# Side-chain changes in a minibinder against a TRASH domain-containing protein

The target is a TRASH domain-containing protein from Verrucomicrobiota, and the starting design is an 80-residue minibinder. All structures and outcomes here are computed rather than measured.

Target sequence: MKHEPHPQTIMKVICLTTFAVVMTFTSALCDSVNTACPVKGRPADGRIAVPVKIAFCCQQCVDKFEKSPISFLSKVAKAPRGQCPVSGRRISKASTVLISVAVCCNGCKGKVEAEPREYLARIAKRKTGS

Starting design: GSEILRELRDLAQRFAEMYDGVSVEVELKRYDNGNPIYKIRLYVKDEDRAEELIDRLGMFLAPFLEERGLANVIVRIVPQ

Predicted complex (target, then binder):
Amino acid sequence: MKHEPHPQTIMKVICLTTFAVVMTFTSALCDSVNTACPVKGRPADGRIAVPVKIAFCCQQCVDKFEKSPISFLSKVAKAPRGQCPVSGRRISKASTVLISVAVCCNGCKGKVEAEPREYLARIAKRKTGS
Amino acid sequence: GSEILRELRDLAQRFAEMYDGVSVEVELKRYDNGNPIYKIRLYVKDEDRAEELIDRLGMFLAPFLEERGLANVIVRIVPQ
Repeated sequence: MKHEPHPQTIMKVICLTTFAVVMTFTSALCDSVNTACPVKGRPADGRIAVPVKIAFCCQQCVDKFEKSPISFLSKVAKAPRGQCPVSGRRISKASTVLISVAVCCNGCKGKVEAEPREYLARIAKRKTGS
Repeated sequence: GSEILRELRDLAQRFAEMYDGVSVEVELKRYDNGNPIYKIRLYVKDEDRAEELIDRLGMFLAPFLEERGLANVIVRIVPQ
């Protein structure tokens, strides 16, 4: 008398279980400052990364940046050359940080390398719109 | 994740061994939302060379980062 229940009831339960498992694995790809290529707007390939340098006036400003890099990208893009994007002070001896920016192709890599501040600005703008 | 961290540490250590007065630490940390970040601290005794060495380190690591799909790396210079 331990026979199986009706197939329709089983199908509903299985669908709910499958959905919950899929939700558990959703965060595997979002590890850079950006998920969309700042050049083309397409999804970035996680295997193509561009190193970008950012200078700060002191280690304390680097600490603030490290805690939340994305929140400072607009300031980094707008800061005049020679000014710290965190404090606004003139940089006399730089405390330098290197971050990775994801792009969708090698041609986009060259563009970000040539104009890193322009493309950091685009990343910052997309974060406010998403 | 621990194998990638070990490989990154080994690679960064090989870089540091190529230069006098250079050492390196690699940590895997997480932001409050659980997202991982590989933090690399470059210690350079000759601060006049620090900018050159961070550039060289970035180029040295780039093939490994691309092969492993690691875009979640931050490198900082730590003054002595």

The binder's third strand pairs with the target strand carrying T96 and L98, and its side chains reach a target helix bearing Q59, F65 and E66. Alongside, the binder's second helix meets target R47, K53 and K93. Each variant is made from, and compared with, the best design so far, called the incumbent.

1. E66→R and V73→I come together. Binder E66, in the second helix, touches target R47 and forms a salt bridge with K109; V73, in the third strand, grazes target L98, I99 and S100. Introduced into the binder, the pair gives a greatly improved predicted affinity, and this variant becomes the incumbent. R66 stays against R47 without the salt bridge, while I73 adds a faint contact with target S32. These contacts do not explain the gain, and neither change can be credited alone.

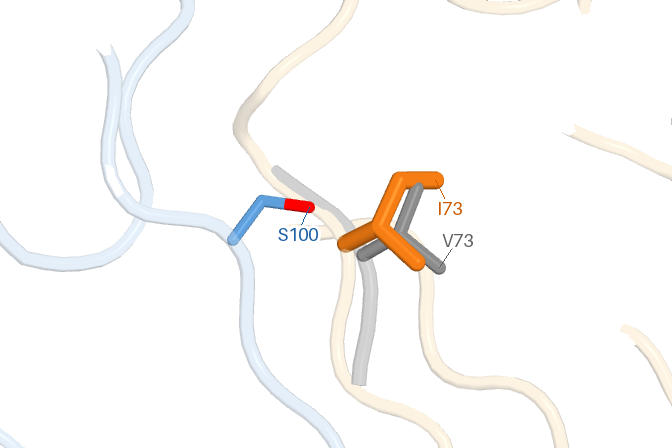
V73→I near target S100, with the old side chain gray, the new one orange and target residues blue. In every panel, a dashed line is a polar contact in that particular model; the description keeps to bonds found in a majority of the models.

2. P79→A replaces a third-strand proline resting on target Q59. If it is made, binding is likely to be far poorer. The model cannot place this variant reliably; the ring may supply both contact surface and backbone rigidity.

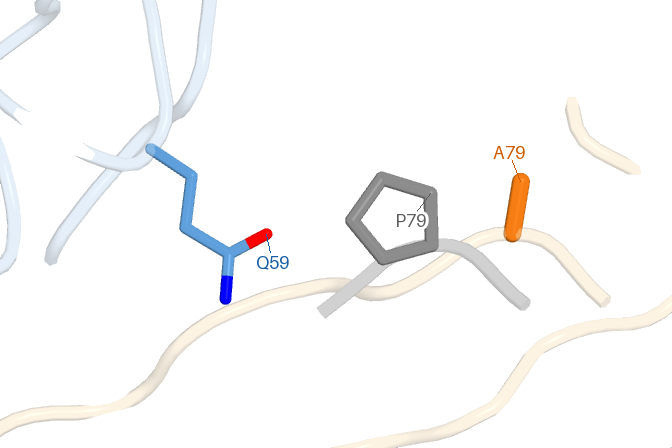
P79→A beside target Q59.

3. I74→V shortens a third-strand side chain nestled among target F65, E66, V97 and I99. With it, the binder is expected to bind far less avidly. No dependable binding mode emerges, suggesting that this largely hydrophobic pocket needs isoleucine's extra carbon.

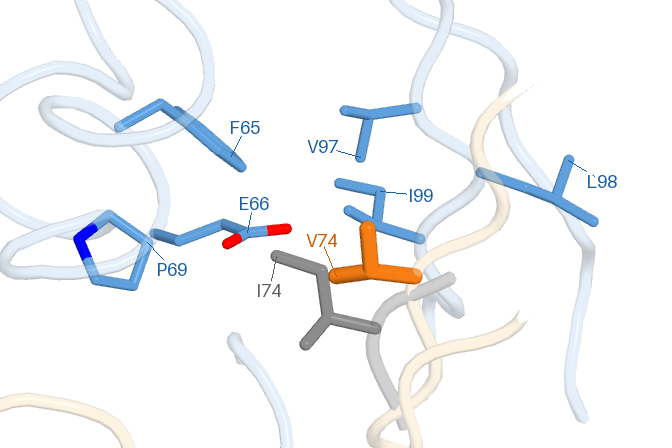
I74→V among target F65, E66, V97 and I99.

4. E51→Q accompanies I73→K. E51, in the second helix, pairs with target K53 and hydrogen-bonds to T96; I73 lightly touches target S32 and L98 through S100. Together they give a severely compromised predicted affinity, with uncertain placement. Losing a salt bridge, partly burying a lysine, or both could be responsible.

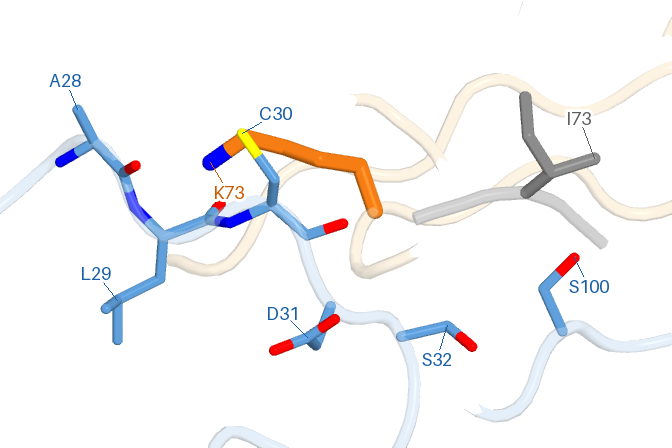
I73→K, overlaid on the earlier design's pose, near target D31, S32 and S100.

5. L70→R and N72→L alter a binder loop. L70 skims target G46, while N72 lies against target C30 and S32, sharing a backbone hydrogen bond with C30. If both are made, binding is predicted to be much poorer. The complex is left unresolved, perhaps because exchanging polar and nonpolar side chains reshapes the loop.

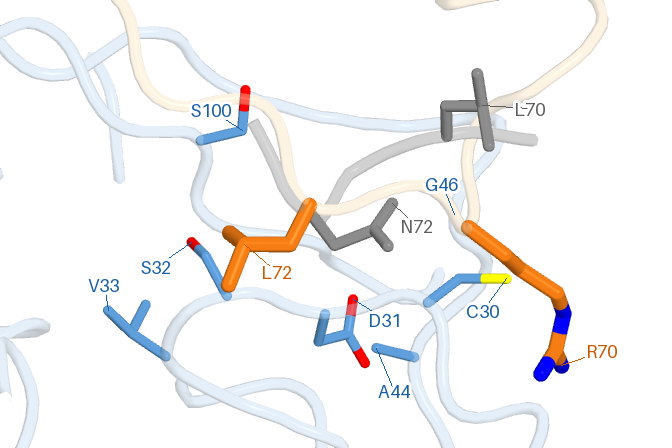
L70→R and N72→L, overlaid on the earlier design's pose, near target C30, S32 and G46.

6. R30→Q changes a first-strand residue with no lasting target contact, and N72→Y replaces the asparagine beside target C30 and S32. With these, the modelled binder binds less avidly. Q30 still makes no steady contact, Y72 hydrogen-bonds to target S100 instead, and the binder shifts. Binder Y31 and K39 gain interactions around target E66, but E51, D55 and I74 lose their packing against target T96, K53 and F65, respectively. The bulky tyrosine may drive the shift, though it is not tested alone.

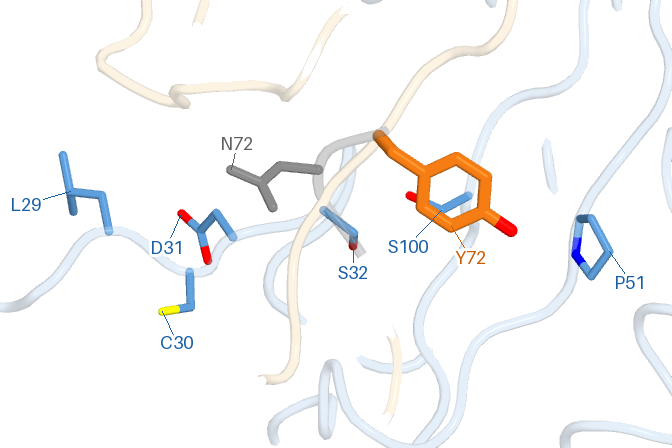
N72→Y near target C30, S32 and S100.

7. D55→E lengthens a second-helix acid that lies against target K53 in a salt bridge. Once introduced, it gives a sharply reduced computed affinity. No trustworthy placement results; since the charge is unchanged, the length of the side chain probably matters.

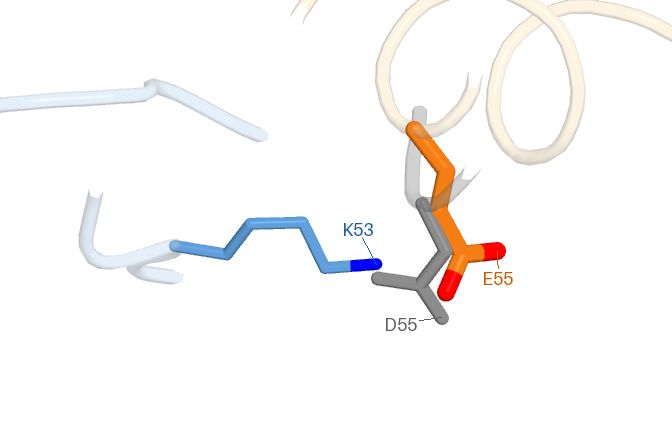
D55→E beside target K53.

8. R30→F comes with I74→T. R30 has no steady partner, whereas I74 fills the pocket by target F65, V97 and I99. If both are made, binding is expected to be far poorer. The model settles on no clear arrangement. Threonine is smaller and more polar than isoleucine, so the result fits that of valine at this position, although F30 may contribute.

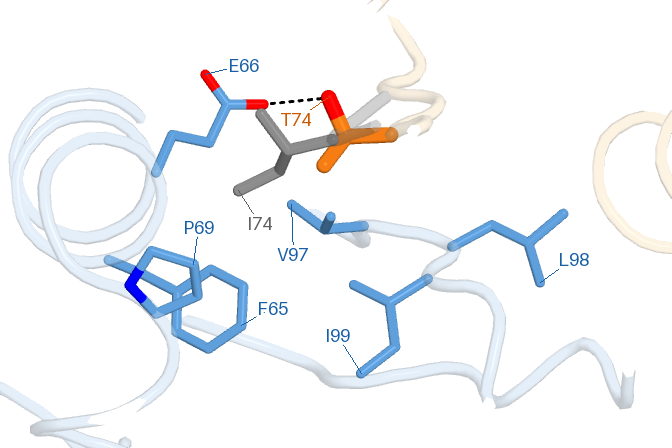
I74→T among target F65, E66, V97 and I99.

9. R66→F puts an aromatic ring where the binder's arginine meets target R47. With it, the binder is predicted to bind much less avidly. Its position becomes uncertain; a flexible side chain with a polar tip may suit this site better than a rigid hydrophobic one.

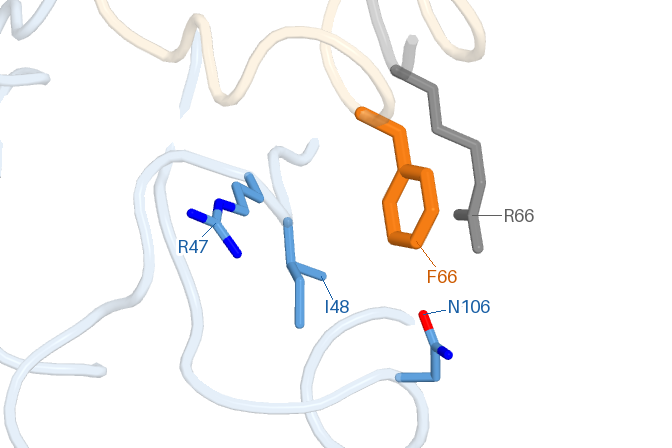
R66→F near target R47, I48 and N106.

10. R76→L replaces a third-strand arginine that hydrogen-bonds to target Q59, lies on V62 and forms salt bridges with D63 and E66 of the same helix. Introduced into the binder, it leaves predicted affinity badly compromised. No reliable complex is obtained, plausibly because leucine can make none of those polar interactions.

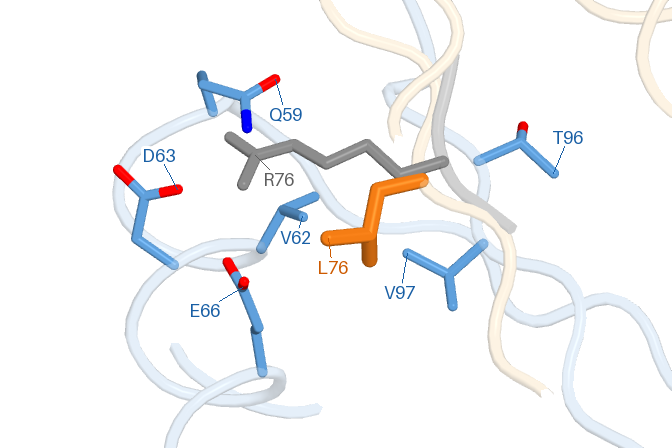
R76→L facing target Q59, V62, D63 and E66.

11. V75→I enlarges a third-strand residue that meets target L98 through both backbone hydrogen bonding and packing. If it is made, binding is predicted to be better, and this variant becomes the incumbent. I75 keeps the same contacts. Its extra carbon probably fits more snugly against L98 while preserving the β-branching that strands favor.

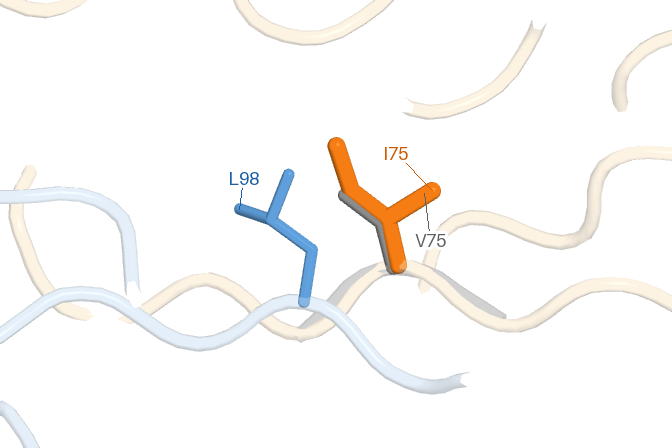
V75→I against target L98.

12. Y31→F is paired with V78→N. Y31, in the first strand, rests on target K67 and P69; V78, in the third, just reaches target Q59. With both, the binder is expected to bind far less avidly. It cannot be positioned with confidence. The missing hydroxyl could matter, as could asparagine's lower preference for strands.

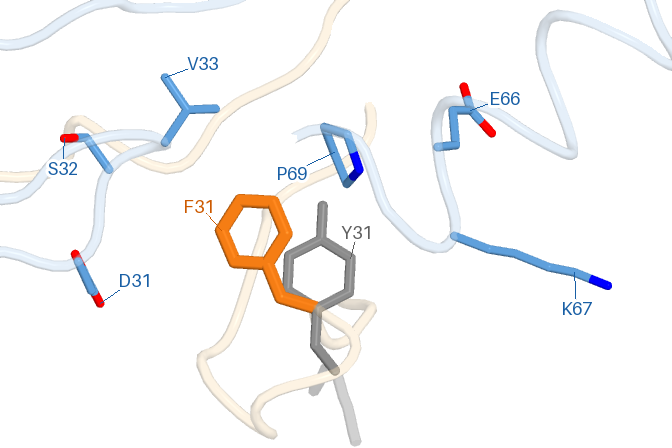
Y31→F near target E66, K67 and P69.

13. R66→V shortens the side chain lying against target R47. On its own, it gives a greatly diminished computed affinity. V66 still touches R47, but binder I54 loses contact with target V97. As with phenylalanine, a nonpolar side chain may be a poor match here, and valine is also less suited to a helix.

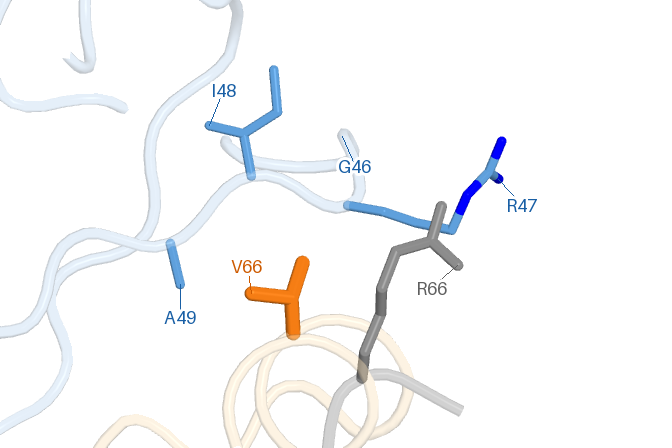
R66→V near target G46, R47, I48 and A49.

14. I54→V and V78→A trim two side chains. I54, in the second helix, covers target T96, V97 and L98, while V78 brushes target Q59. If both are made, modelled binding is much poorer, and the geometry is unclear. Looser packing over the target strand is plausible, but so is a less stable binder strand.

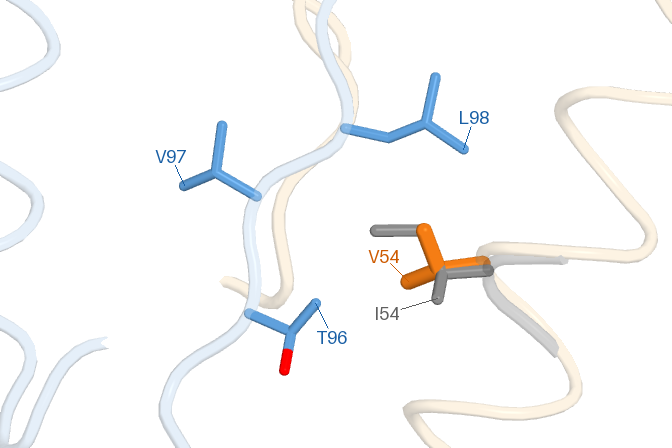
I54→V, overlaid on the earlier design's pose, beside target T96, V97 and L98.

15. N35→D puts a charge on a second-strand residue in marginal contact with target D31. With it, the binder is predicted to bind less avidly. D35 has no persistent target contact, possibly because the two acids repel.

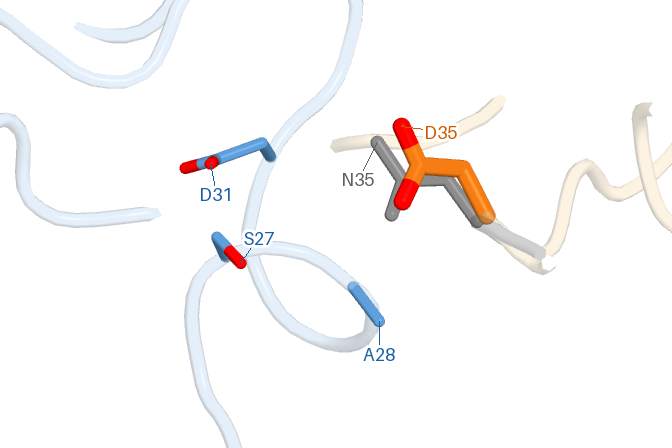
N35→D near target S27, A28 and D31.

16. R41→I joins N72→V. In the incumbent, second-strand R41 forms a salt bridge with target E66, and N72 only grazes target L29, D31 and S32. Together the changes give a much lower predicted affinity, without a well-defined complex. Isoleucine cannot keep the salt bridge, but the loop change may also count.

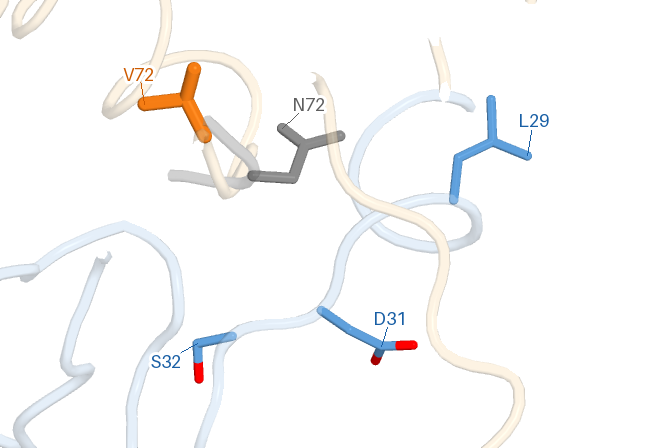
N72→V near target L29, D31 and S32.

17. R66→W and I75→M replace the residues against target R47 and L98, respectively. If both are made, binding is expected to be far poorer. W66 only skims target R47 and K109, while M75 keeps both interactions with L98. Binder E51 and I54 lose packing against target T96 and V97. The result fits the other hydrophobic replacements of R66, though methionine's share is unknown.

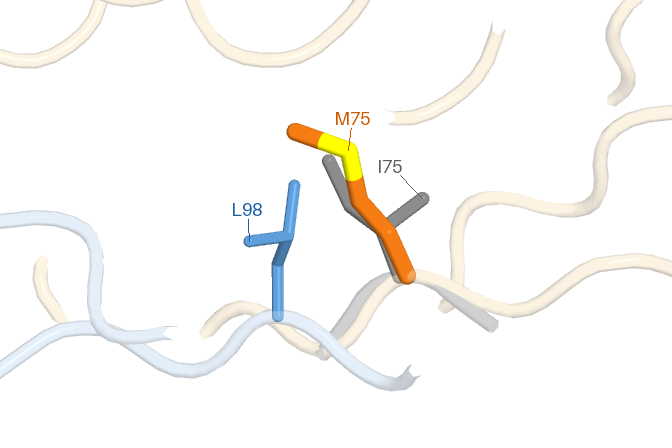
I75→M against target L98.

The best design overall is variant 11, which carries E66→R, V73→I and V75→I and is predicted to bind far better than the start.

Final design: GSEILRELRDLAQRFAEMYDGVSVEVELKRYDNGNPIYKIRLYVKDEDRAEELIDRLGMFLAPFLRERGLANIIIRIVPQ

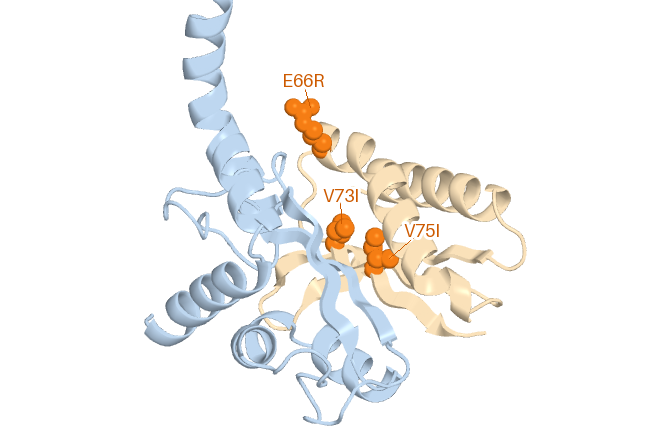
The final complex, with the target pale blue, the binder pale orange and side chains that differ from the start as orange spheres.

Against this target, the predictions favor a binder strand paired with target T96 and L98, with isoleucine at 74 to fill the pocket by target F65 and at 75 to cover L98. Valine does less well at both. Binder I54 and I73 add hydrophobic surface and Y31 rests on target K67 and P69, although none of these is tested alone. Proline is preferred to alanine at 79.

Around that core, they favor matched charges: binder R76 and R41 facing the target's acidic helix, and binder E51 and the short D55 facing target K53. At binder position 66, arginine outranks the hydrophobic replacements tried. The predictions argue against shrinking the core, replacing R76 with a nonpolar residue, or placing an acid at 35 beside target D31. Keeping N72 is also prudent, though each replacement there comes with another change.